Researcher: The target is HNH endonuclease from Halobacteria, and the binder is a 94-residue minibinder.
Target sequence: MGSWNAAKEAAGLETYYAGEFGGSDIEPKPDDVDIPEDTDWESLSGNQRWYYKNRQREIDRKEDRRARLRYWLHTYKGEECACERCGEDRPATLDFHHTGEKTMGISRMVVRGFSRDSILAEIAECEVLCANCHREEHYVVPDEPPSQG
Starting design: RSPLELVREIADTLDDDIFARVGIDSDGNALIFIFRPESNEGFNLTLSEDGDLTLRPESEVTEAFLDELEDQQDDDEIREIFREAKRELRRQQR

Here is the predicted structure of the unmutated complex.
């Protein structure tokens, strides 16, 4: 059991039995691990202790993934997109506007770290508009006043 | 999508204050630990190839937290995972 779990972790897969593996076997807190002041190390689960031991790595992973997604979307806009109404093609000006069912916006999906395939599937439900055309989508033309100029 | 692909996508799409550990249990089921450190809310899910789900709290877990997790997702299959997790939590609390 223990050597099997270690082999899986060495191959890049994490394996654990919540409550059986780490529930009552508590190692002392490593000196280089920070926890919140009101947190008791010994009251944490094994997986919670894993979080605190790896906190910065996990934060960095999220940030790196999102940075890579932002760059990927910029490149996709430059290579595959132009405003469908006016032809503007500078990536910095383009947004995706849903035409149908309520779904998460593309920029939010990127911030949240969704897969490229999921983002592309959602883009297929969108119209591509530049900032000007997108702003015009929400504009309501005022009624013309009675004639007198 | 395999159970492992599903839990990896969940892990990648959590809000900034919610973290996950993805793995495989000894039976070969996909496994994900989800933890919000600020509120000390944490639990595990397992997903089998047959679609069976287990939920194991590690600290506090509430239907409200599971609702938040479901509401963060755009994928219907993943949203259903959190709905089933809520059903399982209710069964455990009877």
């Amino acid at each position: 059991m223990g050597s099997w779990n270690a082999a899986k972790e060495a191959a890049g897969l994490e394996t654990y039995y919540a409550g059986e593996f780490g529930g009552s076997d508590i190692e002392p807190k490593p000196d280089d691990v920070d926890i919140p002041e009101d947190t008791d190390w010994e009251s944490l689960s094994g997986n919670q202790r894993w979080y605190y031991k790896n906190r910065q790595r996990e934060i960095d992973r999220k940030e790196d993934r999102r940075a890579r997604l932002r760059y990927w979307l910029h490149t996709y806009k430059g290579e595959e997109c132009a405003c469908e109404r006016c032809g503007e093609d500078r990536p910095a000006t383009l947004d995706f506007h849903h035409t149908g069912e309520k779904t998460m916006g593309i920029s939010r999906m990127v911030v949240r770290g969704f897969s490229r395939d999921s983002i592309l599937a959602e883009i297929a439900e969108c119209e591509v508009l530049c900032a000007n055309c997108h702003r015009e989508e929400h504009y309501v033309v005022p009624d013309e006043p009675p004639s007198q100029g | 999508r395999s159970p492992l692909e599903l839990v990896r996508e969940i892990a990648d799409t959590l809000d900034d204050d919610i973290f996950a550990r993805v793995g495989i249990d000894s039976d070969g089921n996909a496994l994900i630990f989800i933890f919000r450190p600020e509120s000390n809310e944490g639990f595990n899910l397992t997903l089998s190839e047959d679609g069976d789900l287990t939920l194991r709290p590690e600290s506090e877990v509430t239907e409200a937290f599971l609702d938040e997790l479901e509401d963060q997702q755009d994928d219907d299959e993943i949203r259903e995972i959190f709905r089933e997790a809520k059903r399982e939590l209710r069964r455990q609390q009877r």
Every structure and every effect on binding discussed here is computed, not measured. The first mutant is Ala20Thr + Gln72Arg, with position 20 on the binder's first strand and 72 on its second helix. Does it compromise binding relative to the working design?

Modeller: Yes, by a large margin in the predictions, so the starting design remains the working design. Binder Gln72 packs against target Arg112 and also bonds to it through its backbone. Arg72 retains the backbone hydrogen bond but loses the packing. A likely reason is that two positive side chains repel each other. Ala20 only grazes target Trp50 and Glu58, and Thr20 does little more, though the paired replacements can't be separated.

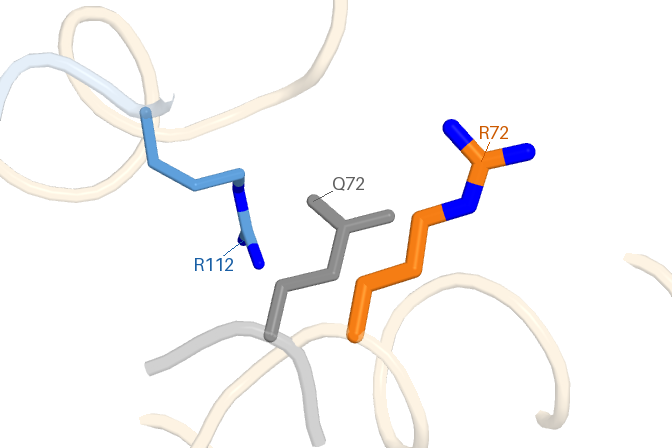
Close-up of Gln72Arg near target Arg112, with the old side chain gray, the new one orange and the target blue. Only one of the repeated predictions is pictured each time, with dashes for its possible hydrogen bonds; some don't hold up in repeat predictions, and the text doesn't count them.

Researcher: Next is Asn40Ser + Gln72Leu, position 40 being on the third strand. What is the expected binding outcome?

Modeller: Probably unchanged binding, so the working design stays as it is. Asn40 hydrogen-bonds to target Gln48, and the shorter Ser40 makes only slight contact there. At position 72, leucine gives up the backbone hydrogen bond to target Arg112 but still packs on it. Leucine brings no charge towards that arginine, which may be why it is tolerated in this pair.

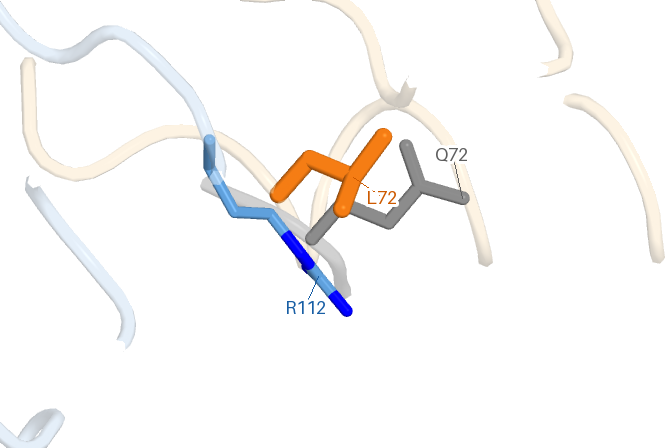
Close-up of Gln72Leu beside target Arg112.

Researcher: Now two loop positions, Leu14Phe + Ile18Leu. Would you keep this mutant or drop it?

Modeller: Either way; predicted binding doesn't shift, and the working design is retained. Leu14 bonds through its backbone to target Lys62 and Arg66; Phe14 loses both bonds and touches those residues only lightly. Leu18 preserves the backbone hydrogen bond that Ile18 makes to Lys62. Nearby, binder Asp16 gains a backbone bond to Lys62, while Phe19 loses its packing on that lysine. These gains and losses may roughly cancel.

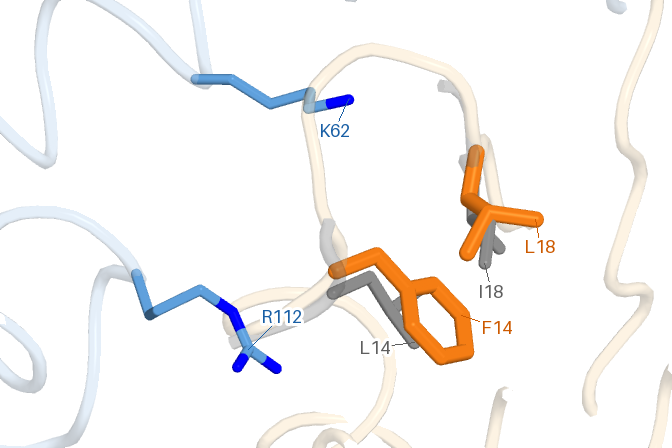
Close-up of Leu14Phe and Ile18Leu, with target Lys62 and Arg112.

Researcher: Assume Thr13Gln + Ser26Met were introduced, again both in loops. Is binding to the target predicted to drop?

Modeller: No, it's predicted to stay about level, and the working design doesn't change. Thr13 packs on target Phe114 and makes a backbone hydrogen bond to Arg112. Gln13 has only glancing contacts with Arg112 and its neighbours. At the other site, Ser26 hardly meets target Tyr17, whereas Met26 packs against it. The new nonpolar contact possibly offsets what is lost at position 13.

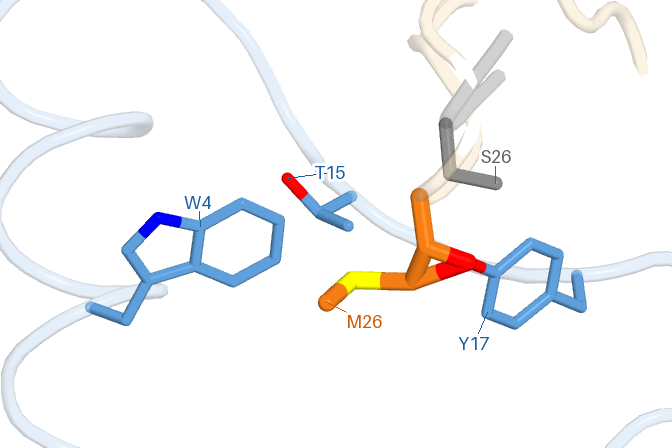
Close-up of Ser26Met, with target Trp4, Thr15 and Tyr17.

Researcher: Take Arg21Met + Leu31Lys, on the first and second strands. Is it correct to say that this mutant outperforms the working design in binding the target?

Modeller: Incorrect; it is predicted to underperform badly, so the working design is unchanged. Arg21 forms a salt bridge with target Glu14, hydrogen-bonds to Asn47, and packs on Tyr16 and Trp50. Met21 still packs on Tyr16, Asn47 and Trp50, but an uncharged side chain cannot replace the salt bridge. Leu31 packs on target Tyr16; Lys31 moves to target Phe21 instead. The loss at 21 is a plausible contributor, but the pair doesn't show how much each replacement costs.

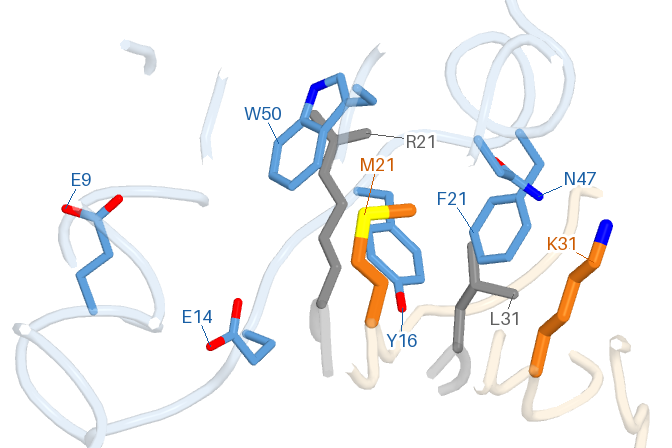
Close-up of Arg21Met and Leu31Lys, with target Glu9, Glu14, Tyr16, Phe21, Asn47 and Trp50.

Researcher: Would Asp15Ser + Ile24Asn strengthen how the binder grips the target? Position 15 is in a loop and 24 on the first strand.

Modeller: No, predicted binding stays roughly where it was, and so does the working design. Asp15 has a salt bridge with target Arg112 and a backbone hydrogen bond to Lys62; Ser15 keeps only the latter. Ile24 lies lightly against several target residues, including Leu13 and Tyr16. With Asn24, a hydrogen bond appears between the binder's backbone and that of Tyr16. That may compensate for the missing salt bridge, though it isn't a bond made by the asparagine side chain.

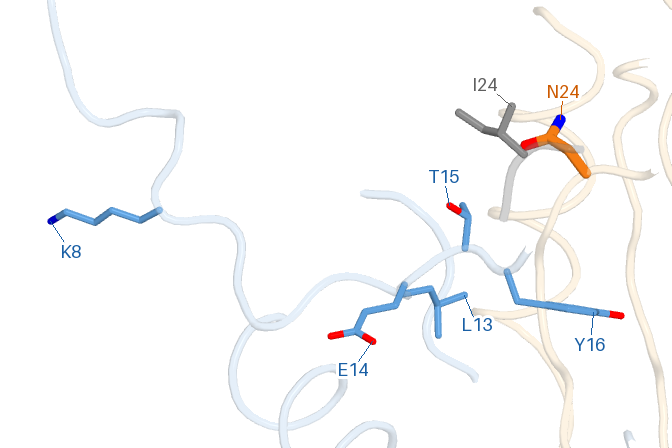
Close-up of Ile24Asn, with target Lys8, Leu13, Glu14, Thr15 and Tyr16.

Researcher: Does Asp16Lys + Phe19Asp compromise binding relative to the working design? These sit in a loop and at the start of the first strand.

Modeller: Yes, the predicted loss is large, and the working design stands. Asp16 forms a salt bridge with target Arg66, while Phe19 packs on Tyr51, Glu58, Ile59 and Lys62. Neither new side chain is placed reliably in the model, so its contacts can't be read. Still, lysine puts a positive charge where the partner is arginine, and aspartate is a poor substitute for phenylalanine beside Tyr51 and Ile59. Both mismatches could contribute.

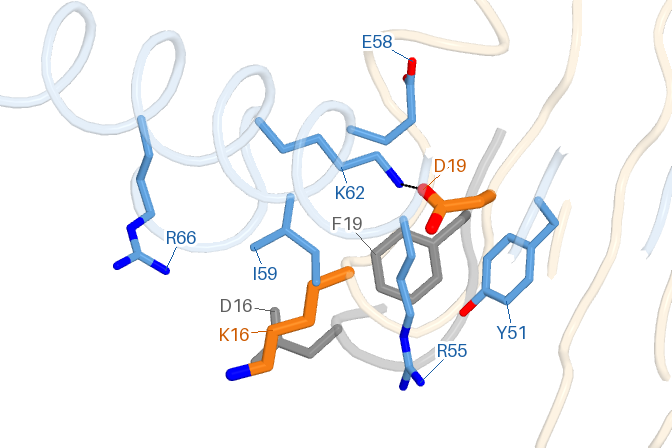
Close-up of Phe19Asp and Asp16Lys, with target Tyr51, Arg55, Glu58, Ile59, Lys62 and Arg66.

Researcher: Consider Gly42Ser + Asp74Tyr, with 42 on the third strand and 74 in a loop. What is the expected binding outcome?

Modeller: Probably improved binding, so this mutant becomes the working design. Gly42 has no steady contact with the target, whereas Ser42 hydrogen-bonds to Gln48. Asp74 packs on target Phe114 but sits near Glu122, another negative charge. Tyr74 removes that clash of charges, hydrogen-bonds to Glu122, and packs on Thr103, Met104, Met109, Phe114 and Ser118. The broader, uncharged aromatic surface probably helps, although the serine's share isn't known.

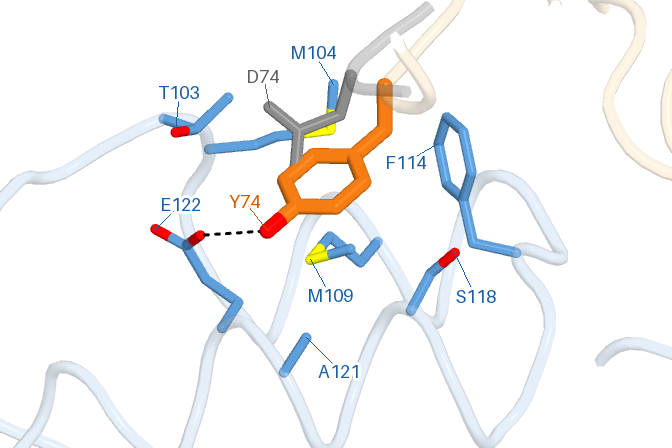
Close-up of Asp74Tyr, with target Thr103, Met104, Met109, Phe114, Ser118, Ala121 and Glu122.

Researcher: On that new background, take Arg21Trp + Leu31Trp. Would you keep this mutant or drop it?

Modeller: Drop it; predicted binding suffers greatly, and the working design is unaltered. Arg21 now packs on target Tyr16 and Trp50 and hydrogen-bonds to Asn47. Trp21 packs more widely, reaching Leu13 and Tyr51 too, but the bond to Asn47 is gone. Trp31 trades Leu31's packing on Tyr16 for packing on Leu13. Binder Arg8 also loses its hydrogen bond to target Thr15, and Val22 its backbone pairing with Tyr16. Bulk in this area may disturb neighbouring contacts more than it helps.

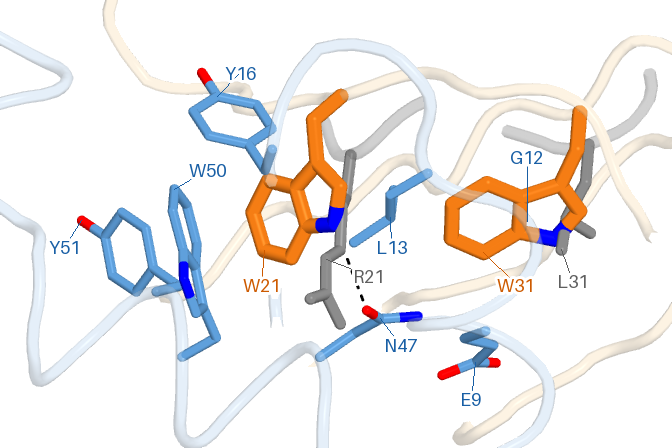
Close-up of Arg21Trp and Leu31Trp, with target Glu9, Gly12, Leu13, Tyr16, Asn47, Trp50 and Tyr51.

Researcher: Assume Phe35Asn + Glu58Leu were introduced, on the second strand and in a loop. Is binding to the target predicted to drop?

Modeller: Yes, it's predicted to drop, so nothing is carried forward. Phe35 packs on target Gln48, Tyr51 and Tyr52, while Asn35 keeps only a light touch on Tyr51. Glu58 hydrogen-bonds to target Ser45, and Leu58 has no means of doing so with its side chain. Losing an aromatic group beside two tyrosines is a reasonable explanation for part of the fall, but the pair leaves the division open.

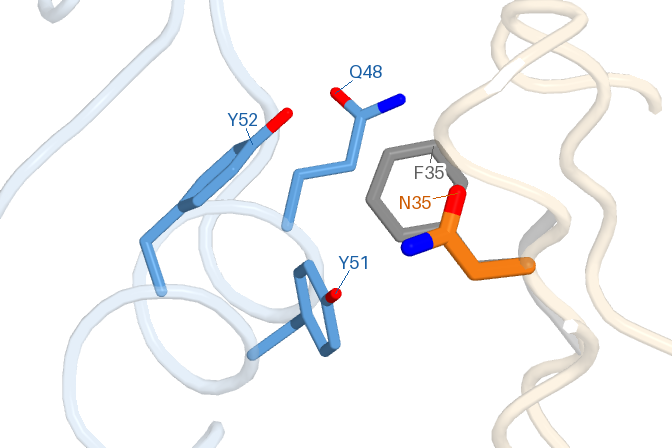
Close-up of Phe35Asn, with target Gln48, Tyr51 and Tyr52.

Researcher: Is it correct to say that Asp12Leu + Phe35Tyr outperforms the working design in binding the target? Position 12 is on the first helix.

Modeller: Correct; it is predicted to outperform it, and it becomes the new working design. Asp12 makes salt bridges with target Arg61 and Arg65. Leu12 gives those up, packing instead on Ala11, Leu13 and Arg65. Tyr35 retains all of Phe35's packing on Gln48, Tyr51 and Tyr52, and adds a hydrogen bond to Tyr52. The gain may come from better nonpolar contact at 12, the added polar bond at 35, or both.

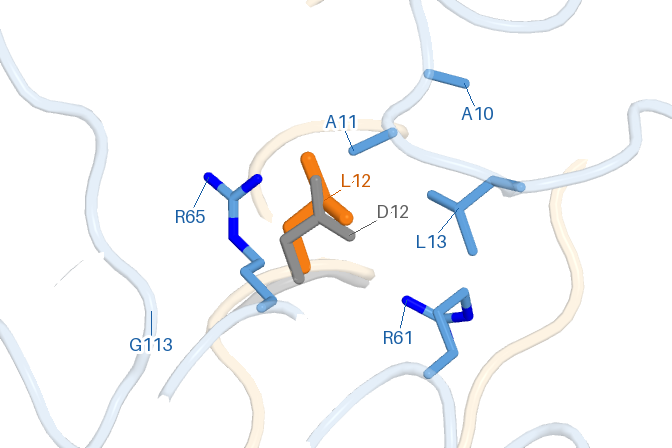
Close-up of Asp12Leu, with target Ala10, Ala11, Leu13, Arg61, Arg65 and Gly113.

Researcher: Would Asn44Asp + Ser59Phe strengthen how the binder grips the target? Position 44 is on the third strand, 59 in a loop.

Modeller: No, it is predicted to weaken the grip, and the working design stays put. Asn44 makes slight contact with target Asn47, and so does Asp44. Ser59 scarcely reaches target Gln48, while Phe59 packs on it. On contacts alone this looks neutral or even favourable, so they don't explain the decline.

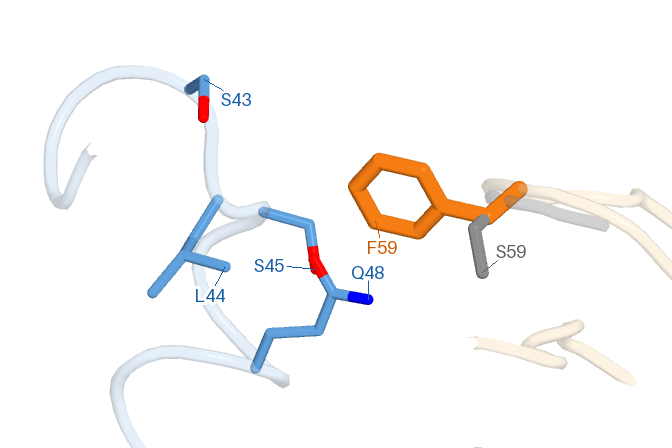
Close-up of Ser59Phe, with target Ser43, Leu44, Ser45 and Gln48.

Researcher: Does Glu9Gln + Pro37Tyr compromise binding relative to the working design? Position 9 is on the first helix and 37 in a loop.

Modeller: Yes, severely, according to the predictions, and the working design is kept. Glu9 only brushes target Ser118, and Gln9 has no steady contact at all. Pro37 packs on target Tyr51; Tyr37 leaves it for Pro36 and Tyr52. Losing the Tyr51 contact may matter, but the contacts don't account for so large a fall.

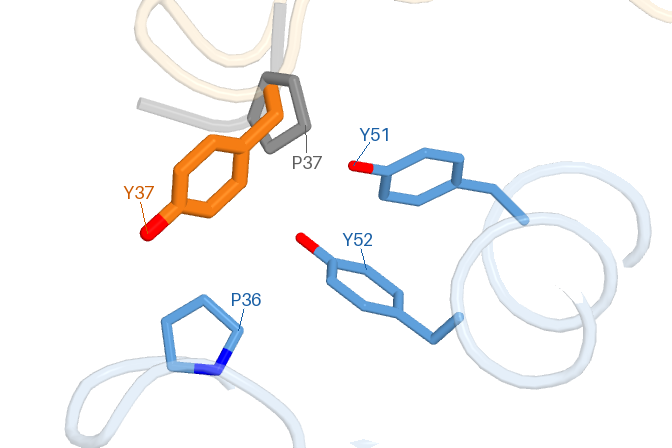
Close-up of Pro37Tyr, with target Pro36, Tyr51 and Tyr52.

Researcher: Now Leu12Arg + Arg21Asn. What is the expected binding outcome?

Modeller: Probably diminished binding, so the working design holds. Leu12 packs on target Ala11, Leu13 and Arg65. Arg12 still packs on Arg65, but brings a second positive charge close to it, a probable penalty. Asn21 packs on target Phe21 and Trp50, losing Arg21's packing on Tyr16 and its hydrogen bond to Asn47. The binder's whole pose also shifts, which makes it harder still to assign the loss to either site.

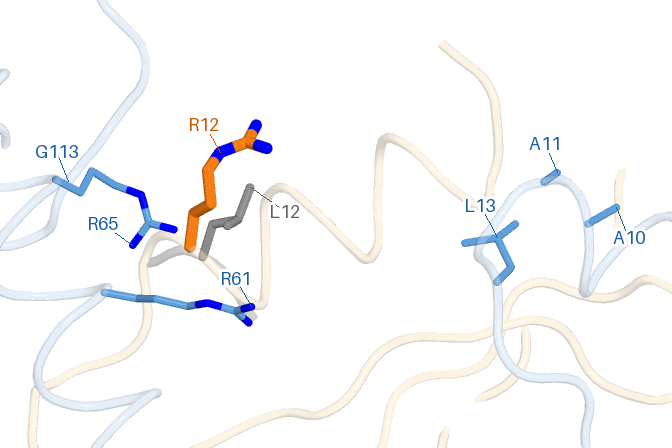
Close-up of Leu12Arg, with target Ala10, Ala11, Leu13, Arg61, Arg65 and Gly113.

Researcher: With Leu12Gln + Phe33Leu, position 33 being on the second strand, would you keep the mutant or drop it?

Modeller: Drop it; predicted binding suffers, and the working design remains. Gln12 hydrogen-bonds to target Arg65 and packs on it, but loses Ala11 and Leu13. Phe33 packs on target Asn47 and Gln48; Leu33 holds Asn47 and swaps Gln48 for Tyr16. Elsewhere, Tyr35 loses its hydrogen bond to Tyr52, and Arg21 its bond to Asn47. A polar side chain probably suits the nonpolar patch at position 12 less well, though Phe33Leu may share the cost.

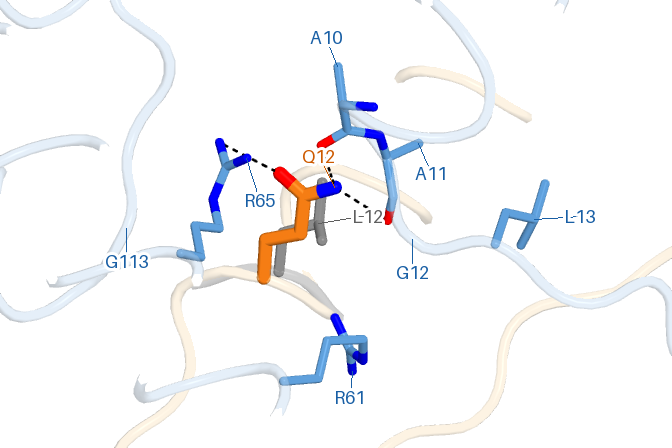
Close-up of Leu12Gln, with target Ala10, Ala11, Gly12, Leu13, Arg61, Arg65 and Gly113.

Researcher: Assume Ser26Ala + Tyr74Phe were introduced. Is binding to the target predicted to drop?

Modeller: Yes, predicted to drop, and the working design is unchanged. Tyr74 hydrogen-bonds to target Glu122 and packs on Thr103, Met109, Phe114, Ser118 and Glu122. Phe74, without the hydroxyl, loses that bond and packs only on Thr103 and Phe114. Ser26 shares a backbone hydrogen bond with target Ala18, which disappears with Ala26. Either loss could contribute.

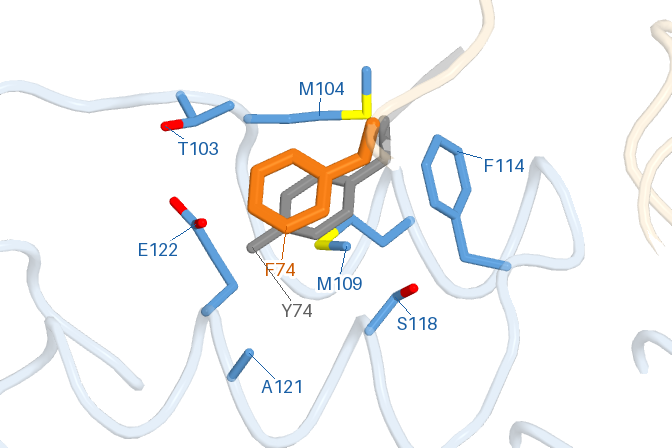
Close-up of Tyr74Phe, with target Thr103, Met104, Met109, Phe114, Ser118, Ala121 and Glu122.

Researcher: That was the last mutant. Which design is best overall, and what does this target want from a binder?

Modeller: The best is the working design with Gly42Ser, Asp74Tyr, Asp12Leu and Phe35Tyr, predicted to bind far better than the starting design.
Final design: RSPLELVREIALTLDDDIFARVGIDSDGNALIFIYRPESNESFNLTLSEDGDLTLRPESEVTEAFLDELEDQQYDDEIREIFREAKRELRRQQR

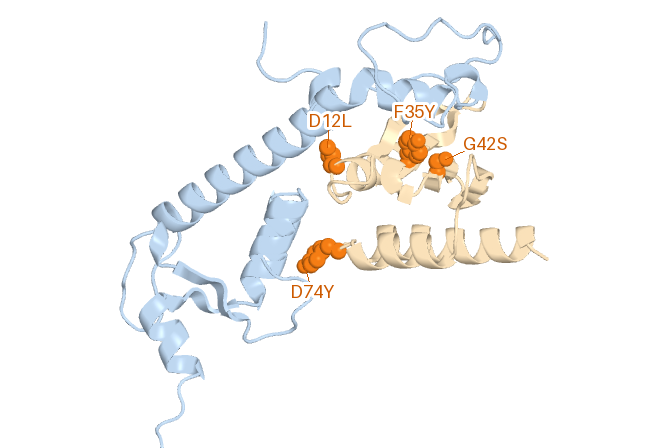
The whole final complex, with the target pale blue, the binder pale orange, and the side chains that differ from the start as orange spheres.

Researcher: Which positions carry the interface, and what should each hold?

Modeller: The predictions favor aromatic side chains at 19, 35 and 74. Phe19 and Tyr35 cover the target around Tyr51, and Tyr35 also bonds to Tyr52. Tyr74 combines packing near Phe114 with a hydrogen bond to Glu122. Position 12 favors leucine, against Ala11 and Leu13; the mutants with arginine or glutamine there fare worse. Arginine looks best at 21, since the mutants carrying methionine, tryptophan or asparagine all lose ground. Phe33, Pro37 and Glu58 also look worth keeping, and Ser42 adds a bond to Gln48.

Researcher: And what should be avoided?

Modeller: Mostly, mismatched charge: a positive side chain at 12, 16 or 72, where target arginines wait, or a negative one at 74, near Glu122. At 72, glutamine and leucine both appear acceptable. Swapping an aromatic for a small polar or acidic group at 35 or 19 also looks unwise. The loop at 13 to 15 seems more forgiving, even when a salt bridge is lost. Because every mutant pairs two replacements, these remain leanings rather than proven single-site effects.